# Designing a minibinder for a Phaseolus angularis protein

The target is the mannose-1-phosphate guanyltransferase C-terminal domain-containing protein from Phaseolus angularis.

Target sequence: MFSLLSRLRGFNYGWVKGEIVLGAIGPGCIIEQGVRLKSCTVMRGVRVKWHACISSSIIGWHSTVGQWARVDNMTILGEDVHVCDEIYSNGGVVLPHKEIKSNILKPEIVM

Starting binder: ENFFSFSFGKSPEQQEFILAFLDFVEKLKELKKLSPEKKKEAIEKMRRLFRRAGRGNKMAERKLDLLERALN

Every structure and outcome here is a computer's prediction of the interface, and none is a lab measurement.

## p.Leu19Lys + p.Phe21Asn + p.Val25Thr

Does p.Leu19Lys + p.Phe21Asn + p.Val25Thr favor or disfavor binding? It strongly disfavors predicted binding, so the starting binder remains the working design.

All three mutations make the binder's first helix more polar. Position 19 loses the target's Trp61, position 21 keeps Ile76 but loses Met74, and Thr25 only grazes Val93 and Leu95, where valine packed. The binder also shifts. This largely greasy target surface probably offers polar groups little in return for shedding water.

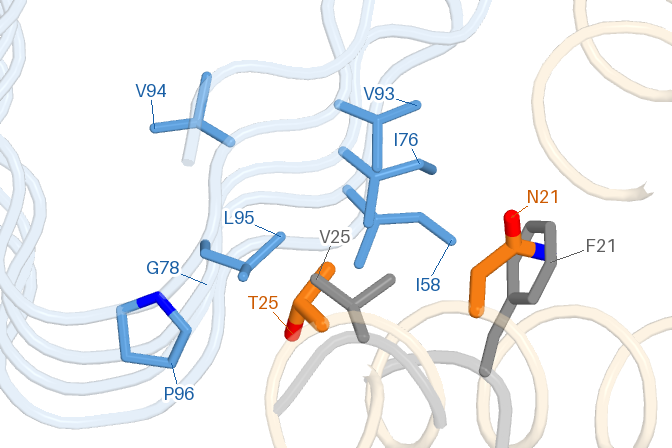
Binder p.Val25Thr and p.Phe21Asn near Ile76, Val93 and Leu95, with old side chains gray, new ones orange and target residues blue. The close-ups each come from a single predicted structure, whose polar contacts are dashed; a bond that most other predictions lack is treated as absent in the text.

## p.Glu1Phe + p.Phe3Asn + p.Val25Pro

Does p.Glu1Phe + p.Phe3Asn + p.Val25Pro do anything to binding? Yes, it is predicted to weaken it severely, and we discard it.

No reliable bound arrangement emerges. Binder Glu1 had no stable contact, Phe3 touched the target's Leu5, and Val25 sat against Val93 and Leu95. Proline cannot donate a backbone hydrogen bond and may disrupt the first helix, though its effect is not isolated.

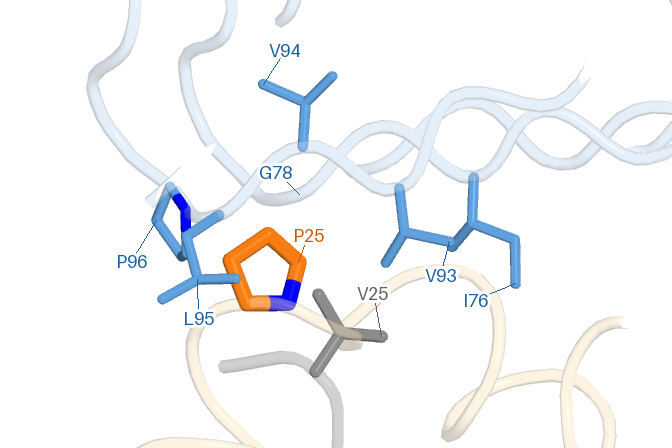
Binder p.Val25Pro, overlaid on the earlier pose, near target Ile76, Val93 and Leu95.

## p.Phe4Ser + p.Phe6Ile + p.Lys29Trp

Is the effect of p.Phe4Ser + p.Phe6Ile + p.Lys29Trp on affinity positive, negative or null? Negative, by prediction, so the working design stands.

Binder position 4 loses its faint contact with the target's Ile25 and Cys40, while position 6 has no lasting partner either way. In the first helix, Trp29 meets target Leu95 and Met111 as lysine did, and removes a positive charge near Lys98. The pose moves, but these contacts do not clearly explain the decline.

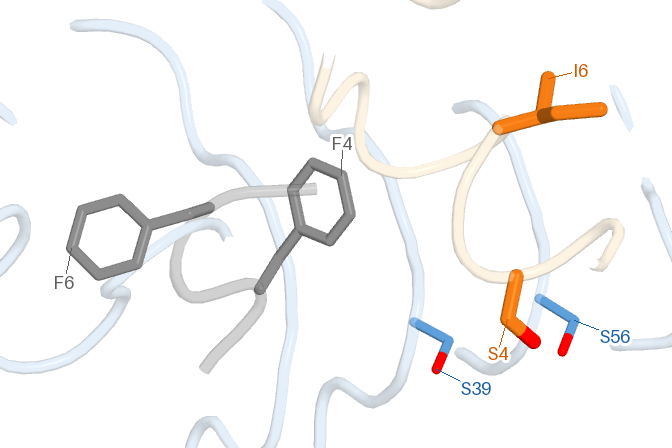
Binder p.Phe4Ser and p.Phe6Ile, with the old binder overlaid on the new pose, near target Ser39 and Ser56.

## p.Val25Phe + p.Lys32Val + p.Leu66Thr

Is p.Val25Phe + p.Lys32Val + p.Leu66Thr an upgrade? No, it is a steep predicted downgrade and is dropped.

The complex cannot be placed with confidence. Binder Val25 had rested on target Val93 and Leu95, Lys32 on Met111, and the third helix's Leu66 on Pro107, Glu108 and Ile109. Phenylalanine may be too bulky and threonine too short and polar, but we cannot separate the causes.

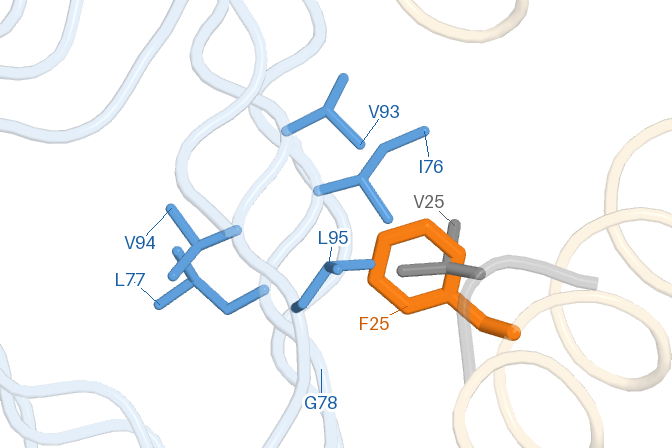
Binder p.Val25Phe near target Ile76, Val93 and Leu95.

## p.Ser5Ala

Should p.Ser5Ala count as a downgrade? No, it is essentially a lateral move in the prediction, and Ser5 stays for now.

Neither side chain holds a steady target contact from this spot in the binder's strand, so the hydroxyl seems dispensable. The pose shifts and binder Glu26 gains a hydrogen bond to the backbone of target Glu79, without net benefit.

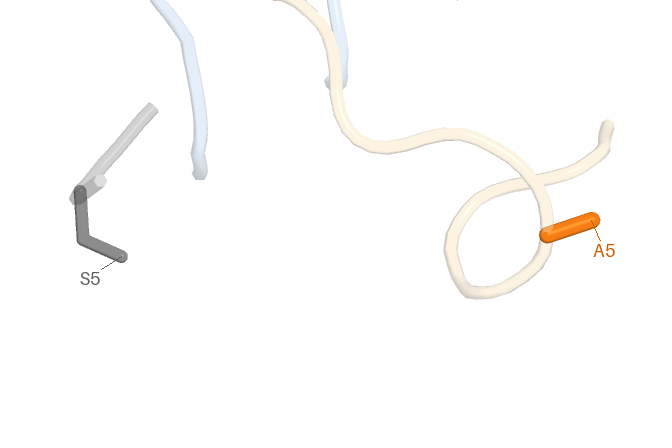
Binder p.Ser5Ala, with the old binder overlaid on the new pose and no target residue close enough to draw.

## p.Ile18Tyr

Does p.Ile18Tyr favor or disfavor binding? It heavily disfavors modelled binding, so we keep isoleucine.

In the binder's first helix, Ile18 packs against the target's Thr41 and Ile58, whereas tyrosine retains only Ile58. The binder moves, and although its Glu26 gains contacts, Leu19 leaves target Trp61 and Lys29 leaves Met111. The long aromatic ring probably fits poorly where a compact branched side chain sat.

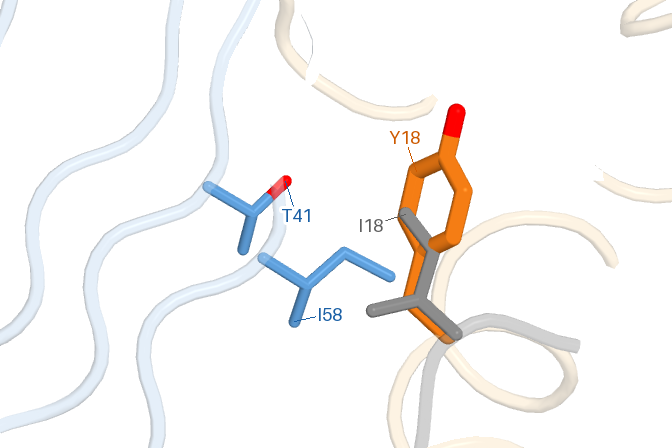
Binder p.Ile18Tyr beside target Thr41 and Ile58.

## p.Glu26Asn

Does p.Glu26Asn do anything to binding? Yes, it is predicted to strengthen it, and this candidate becomes the working design.

Binder Glu26, in the first helix, touched the target's Pro96 but put a negative charge near Glu79. Neutral asparagine hydrogen-bonds to the Glu79 backbone instead. Since glutamate made such a bond in other candidates without an improvement, relief of repulsion is the likelier explanation.

As the binder resettles, its Leu19 gains target Met43 and its Val25 trades Leu95 for Ile76. Binder Lys29 and Lys32 lose Met111.

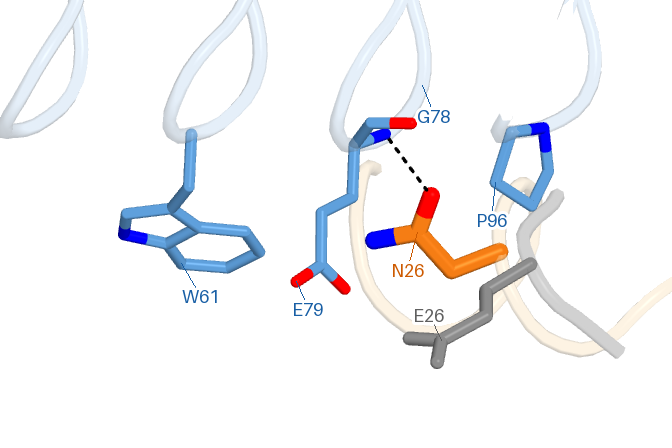
Binder p.Glu26Asn near target Trp61, Glu79 and Pro96.

## p.Phe4Ala + p.Leu66Tyr + p.Leu67Phe

Is the effect of p.Phe4Ala + p.Leu66Tyr + p.Leu67Phe positive, negative or null? Negative for computed affinity, and none of these mutations is kept.

In the working design, the binder's loop residue Phe4 covers target Ala24, Thr41 and Met43, and alanine gives all that up. In the third helix, Tyr66 touches target Ile109 as leucine did, while Phe67 gains packing on Ile76 and Val93. Binder Leu19 loses Met43, and Lys63 loses Val93. The added bulk apparently cannot offset the losses, and might cause some.

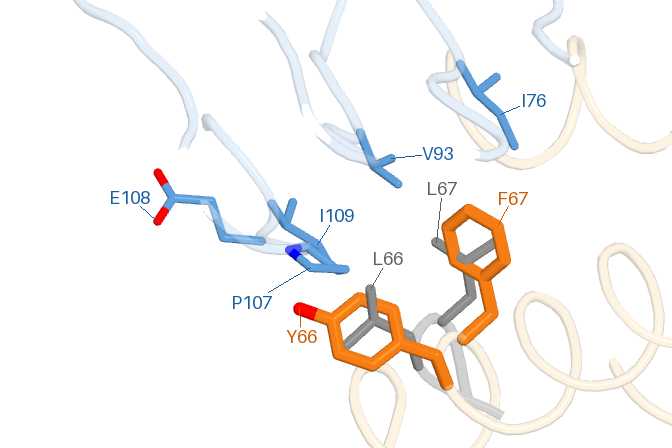
Binder p.Leu66Tyr and p.Leu67Phe near target Ile76, Val93 and Ile109.

## p.Lys10Leu

Is p.Lys10Leu an upgrade? No, it is more of a predicted sidegrade, and the working design is unchanged.

Lys10, in a binder loop, only brushes the target's Thr41. Leucine settles on target Leu22 and Gly23, while binder Phe6 and Phe8 pick up Leu4 and Val21. Extra hydrophobic contact here seems to add little.

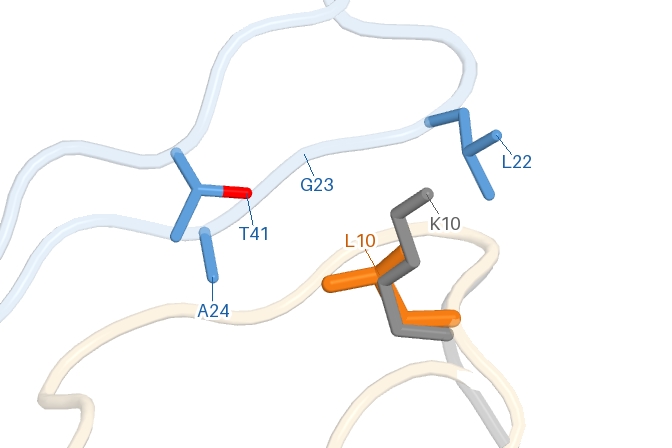
Binder p.Lys10Leu near target Leu22, Gly23 and Thr41.

## p.Ser5Ala + p.Lys10Leu + p.Lys63Ala

Should p.Ser5Ala + p.Lys10Leu + p.Lys63Ala count as a downgrade? No, it is a predicted upgrade, and all three enter the working design.

Binder Ala5 keeps the backbone hydrogen bond that serine now makes with target Ile25 and adds Pro27, while Leu10 rests on Gly23. In the third helix, Ala63 gives up lysine's hydrogen bond to the target's Gly91 backbone and most of its packing on Met74, Ile76 and Val93. Elsewhere, binder Arg62 gains Pro107, Leu67 gains Val93, Val25 swaps Ile76 for Leu95, and Phe21 loses Met74.

Removing a charge from a greasy patch may help. The first two mutations were each neutral alone, which hints at p.Lys63Ala, but it is never tested by itself.

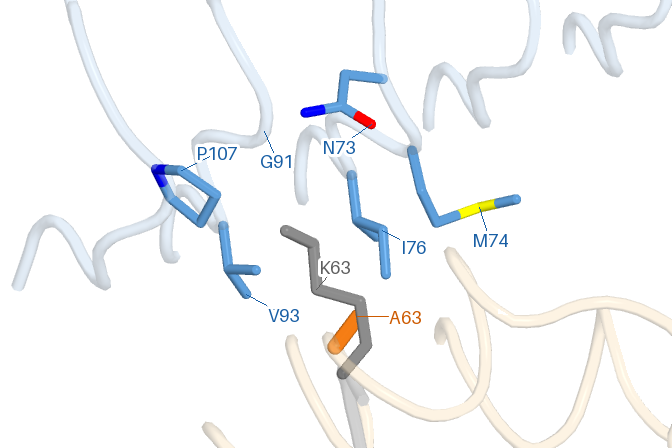
Binder p.Lys63Ala facing target Met74, Ile76, Gly91 and Val93.

## p.Phe3Tyr + p.Asn26His + p.Arg62Glu

Does p.Phe3Tyr + p.Asn26His + p.Arg62Glu favor or disfavor binding? The prediction says it disfavors binding, so we set it aside.

Binder position 3 skims target Gly26 and Pro27 either way. His26 preserves the bond to the target's Glu79 backbone and adds packing on Trp61 and Glu79. The clearest loss is in the third helix, where Arg62 hydrogen-bonded to both the backbone and side chain of target Asn73 and lay against Pro107. Glutamate, shorter and unable to donate those bonds, holds no contact, which plausibly contributes.

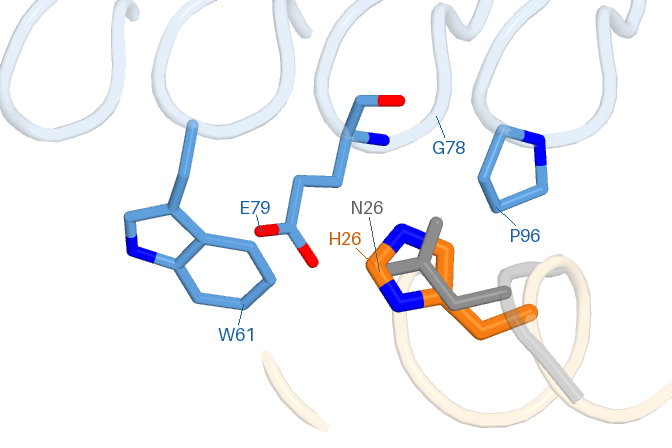
Binder p.Asn26His near target Trp61, Glu79 and Pro96.

## p.Phe6Leu + p.Asn26Asp + p.Ala60Ser

Does p.Phe6Leu + p.Asn26Asp + p.Ala60Ser do anything to binding? Yes, it weakens modelled binding and is not carried forward.

Binder Leu6 keeps its backbone bond to target Ile25 and exchanges Leu5 for Phe11. In the third helix, Ser60 loosens alanine's contact with target Met74. Asp26 still bonds to the target's Glu79 backbone but restores the neighboring negative charge. That fits the repulsion inferred for glutamate, though the other mutations may share responsibility.

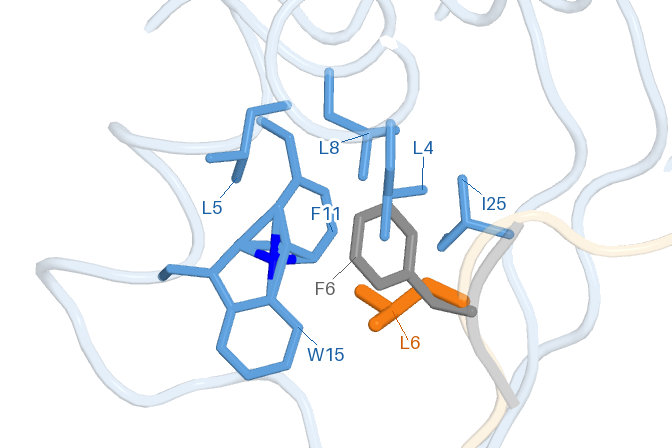
Binder p.Phe6Leu among target Leu4, Leu5, Leu8, Phe11 and Ile25.

## p.Phe21Leu + p.Met59Lys + p.Ala70Lys

Is the effect of p.Phe21Leu + p.Met59Lys + p.Ala70Lys positive, negative or null? Positive for predicted affinity, and the working design takes all three.

Binder Leu21 retains phenylalanine's contact with target Ile76. In the third helix, Lys59 keeps Asn73 and Met74 but loses Ser56, and Lys70 packs on Ile109 and Met111, which alanine scarcely reached. Binder Lys29 also regains Met111, and Leu67 gains Ile109.

Lysine's long hydrocarbon stem can cover greasy residues while its charged tip stays in water. Better coverage of the target's C-terminal end may explain the gain, but no mutation can claim it alone.

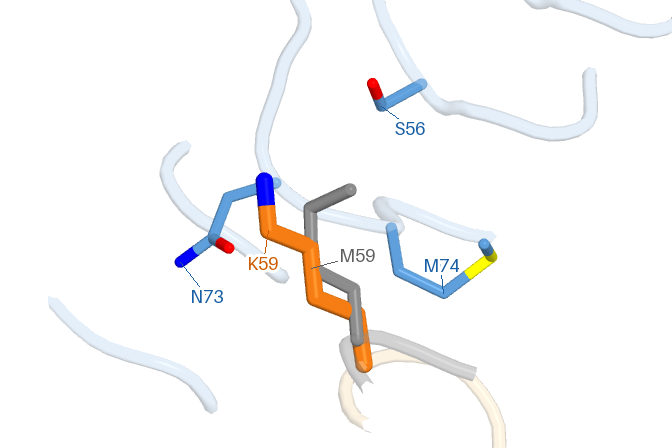
Binder p.Met59Lys near target Ser56, Asn73 and Met74.

## p.Ala5Gly

Is p.Ala5Gly an upgrade? No, it is a sidegrade in the model, so alanine stays.

The binder's strand loses its steady backbone bond from position 5 to target Ile25, perhaps because glycine is more flexible. Binder Lys29 also moves away from the like-charged target Lys98. These changes may cancel, or neither may matter much.

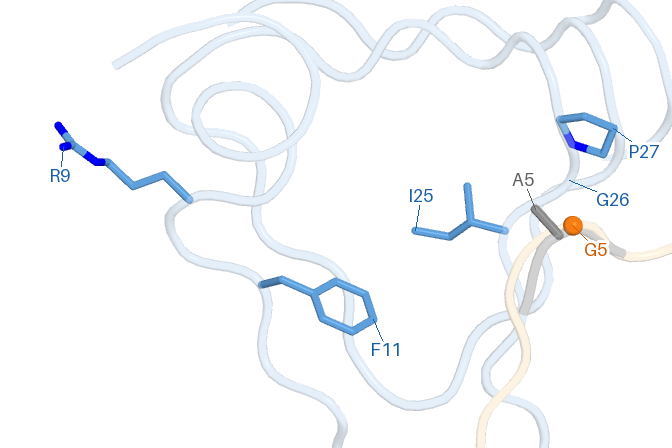
Binder p.Ala5Gly near target Ile25, Gly26 and Pro27.

## p.Phe4Tyr + p.Ser7Asn + p.Phe8Gln

Should p.Phe4Tyr + p.Ser7Asn + p.Phe8Gln count as a downgrade? No, predicted binding is about level, and the working design stands.

Binder position 4 leaves target Ala24, Thr41 and Met43 for Pro27. In the strand, Asn7 loses serine's faint contacts, and Gln8 gives up both packing on target Ile20 and a backbone bond to Gly23. That these losses cost so little suggests the helices do most of the work.

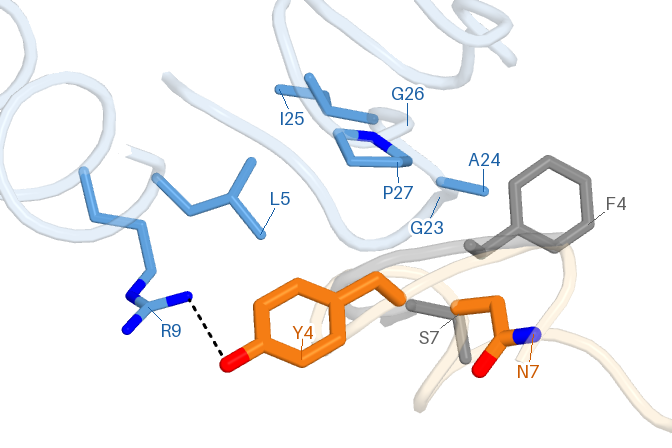
Binder p.Phe4Tyr and p.Ser7Asn near target Gly23, Ala24 and Pro27.

## p.Phe6His

Does p.Phe6His favor or disfavor binding? It is predicted to do neither, and phenylalanine stays.

Binder Phe6 packs on the target's Leu8 and makes a backbone bond with Ile25. The more polar histidine has no persistent partner, again suggesting that the strand contributes little.

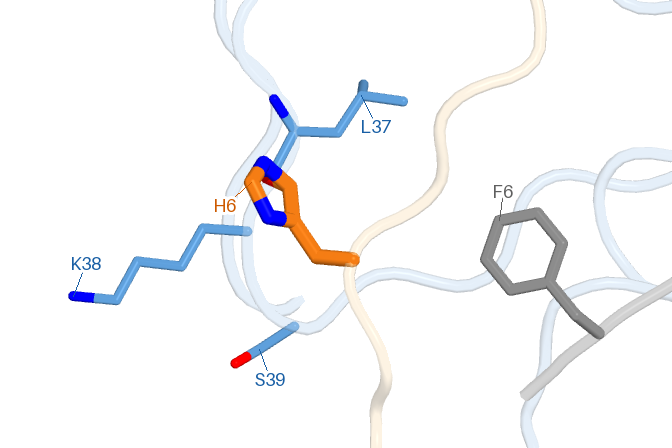
Binder p.Phe6His, with the old binder overlaid on the new pose, near target Leu37, Lys38 and Ser39.

## What this target wants

The best design carries p.Ser5Ala + p.Lys10Leu + p.Phe21Leu + p.Glu26Asn + p.Met59Lys + p.Lys63Ala + p.Ala70Lys. Its modelled interface is confident, and it is predicted to bind far better than the starting binder.

Final binder: ENFFAFSFGLSPEQQEFILALLDFVNKLKELKKLSPEKKKEAIEKMRRLFRRAGRGNKKAERALDLLERKLN

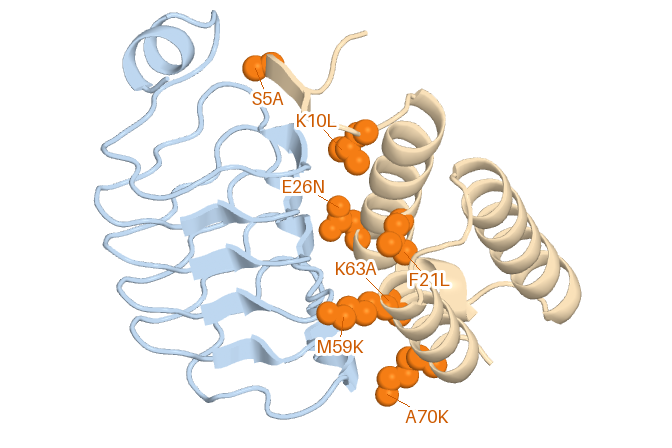
The final complex, with the target pale blue, the binder pale orange and side chains that differ from the start as orange spheres.

The predictions favor an aliphatic face on the binder's first helix. Ile18 meets target Ile58, Leu19 meets Trp61, and Leu21 meets Ile76. Leu22, never varied, covers Met43, Ile58, Gly60 and Trp61, while Val25, Leu28 and Lys29 surround Leu95. Binder position 26 does best with neutral asparagine bonding to the target's Glu79 backbone.

On the third helix, the favored combination has Lys59 on target Met74, Arg62 donating hydrogen bonds to Asn73, a small alanine at 63, and Leu66, Leu67 and Lys70 around Ile109. These preferences come from grouped mutations and are less certain. The binder's strand pairs with target Gly23 and Ile25 but tolerates considerable change.

The predictions argue against tyrosine at binder position 18 and, more tentatively, against an acid at 26 or 62 and a polar first-helix face. They also suggest leaving Val25 alone, since every candidate replacing it, whether with threonine, proline or phenylalanine, fares far worse, though always alongside other mutations.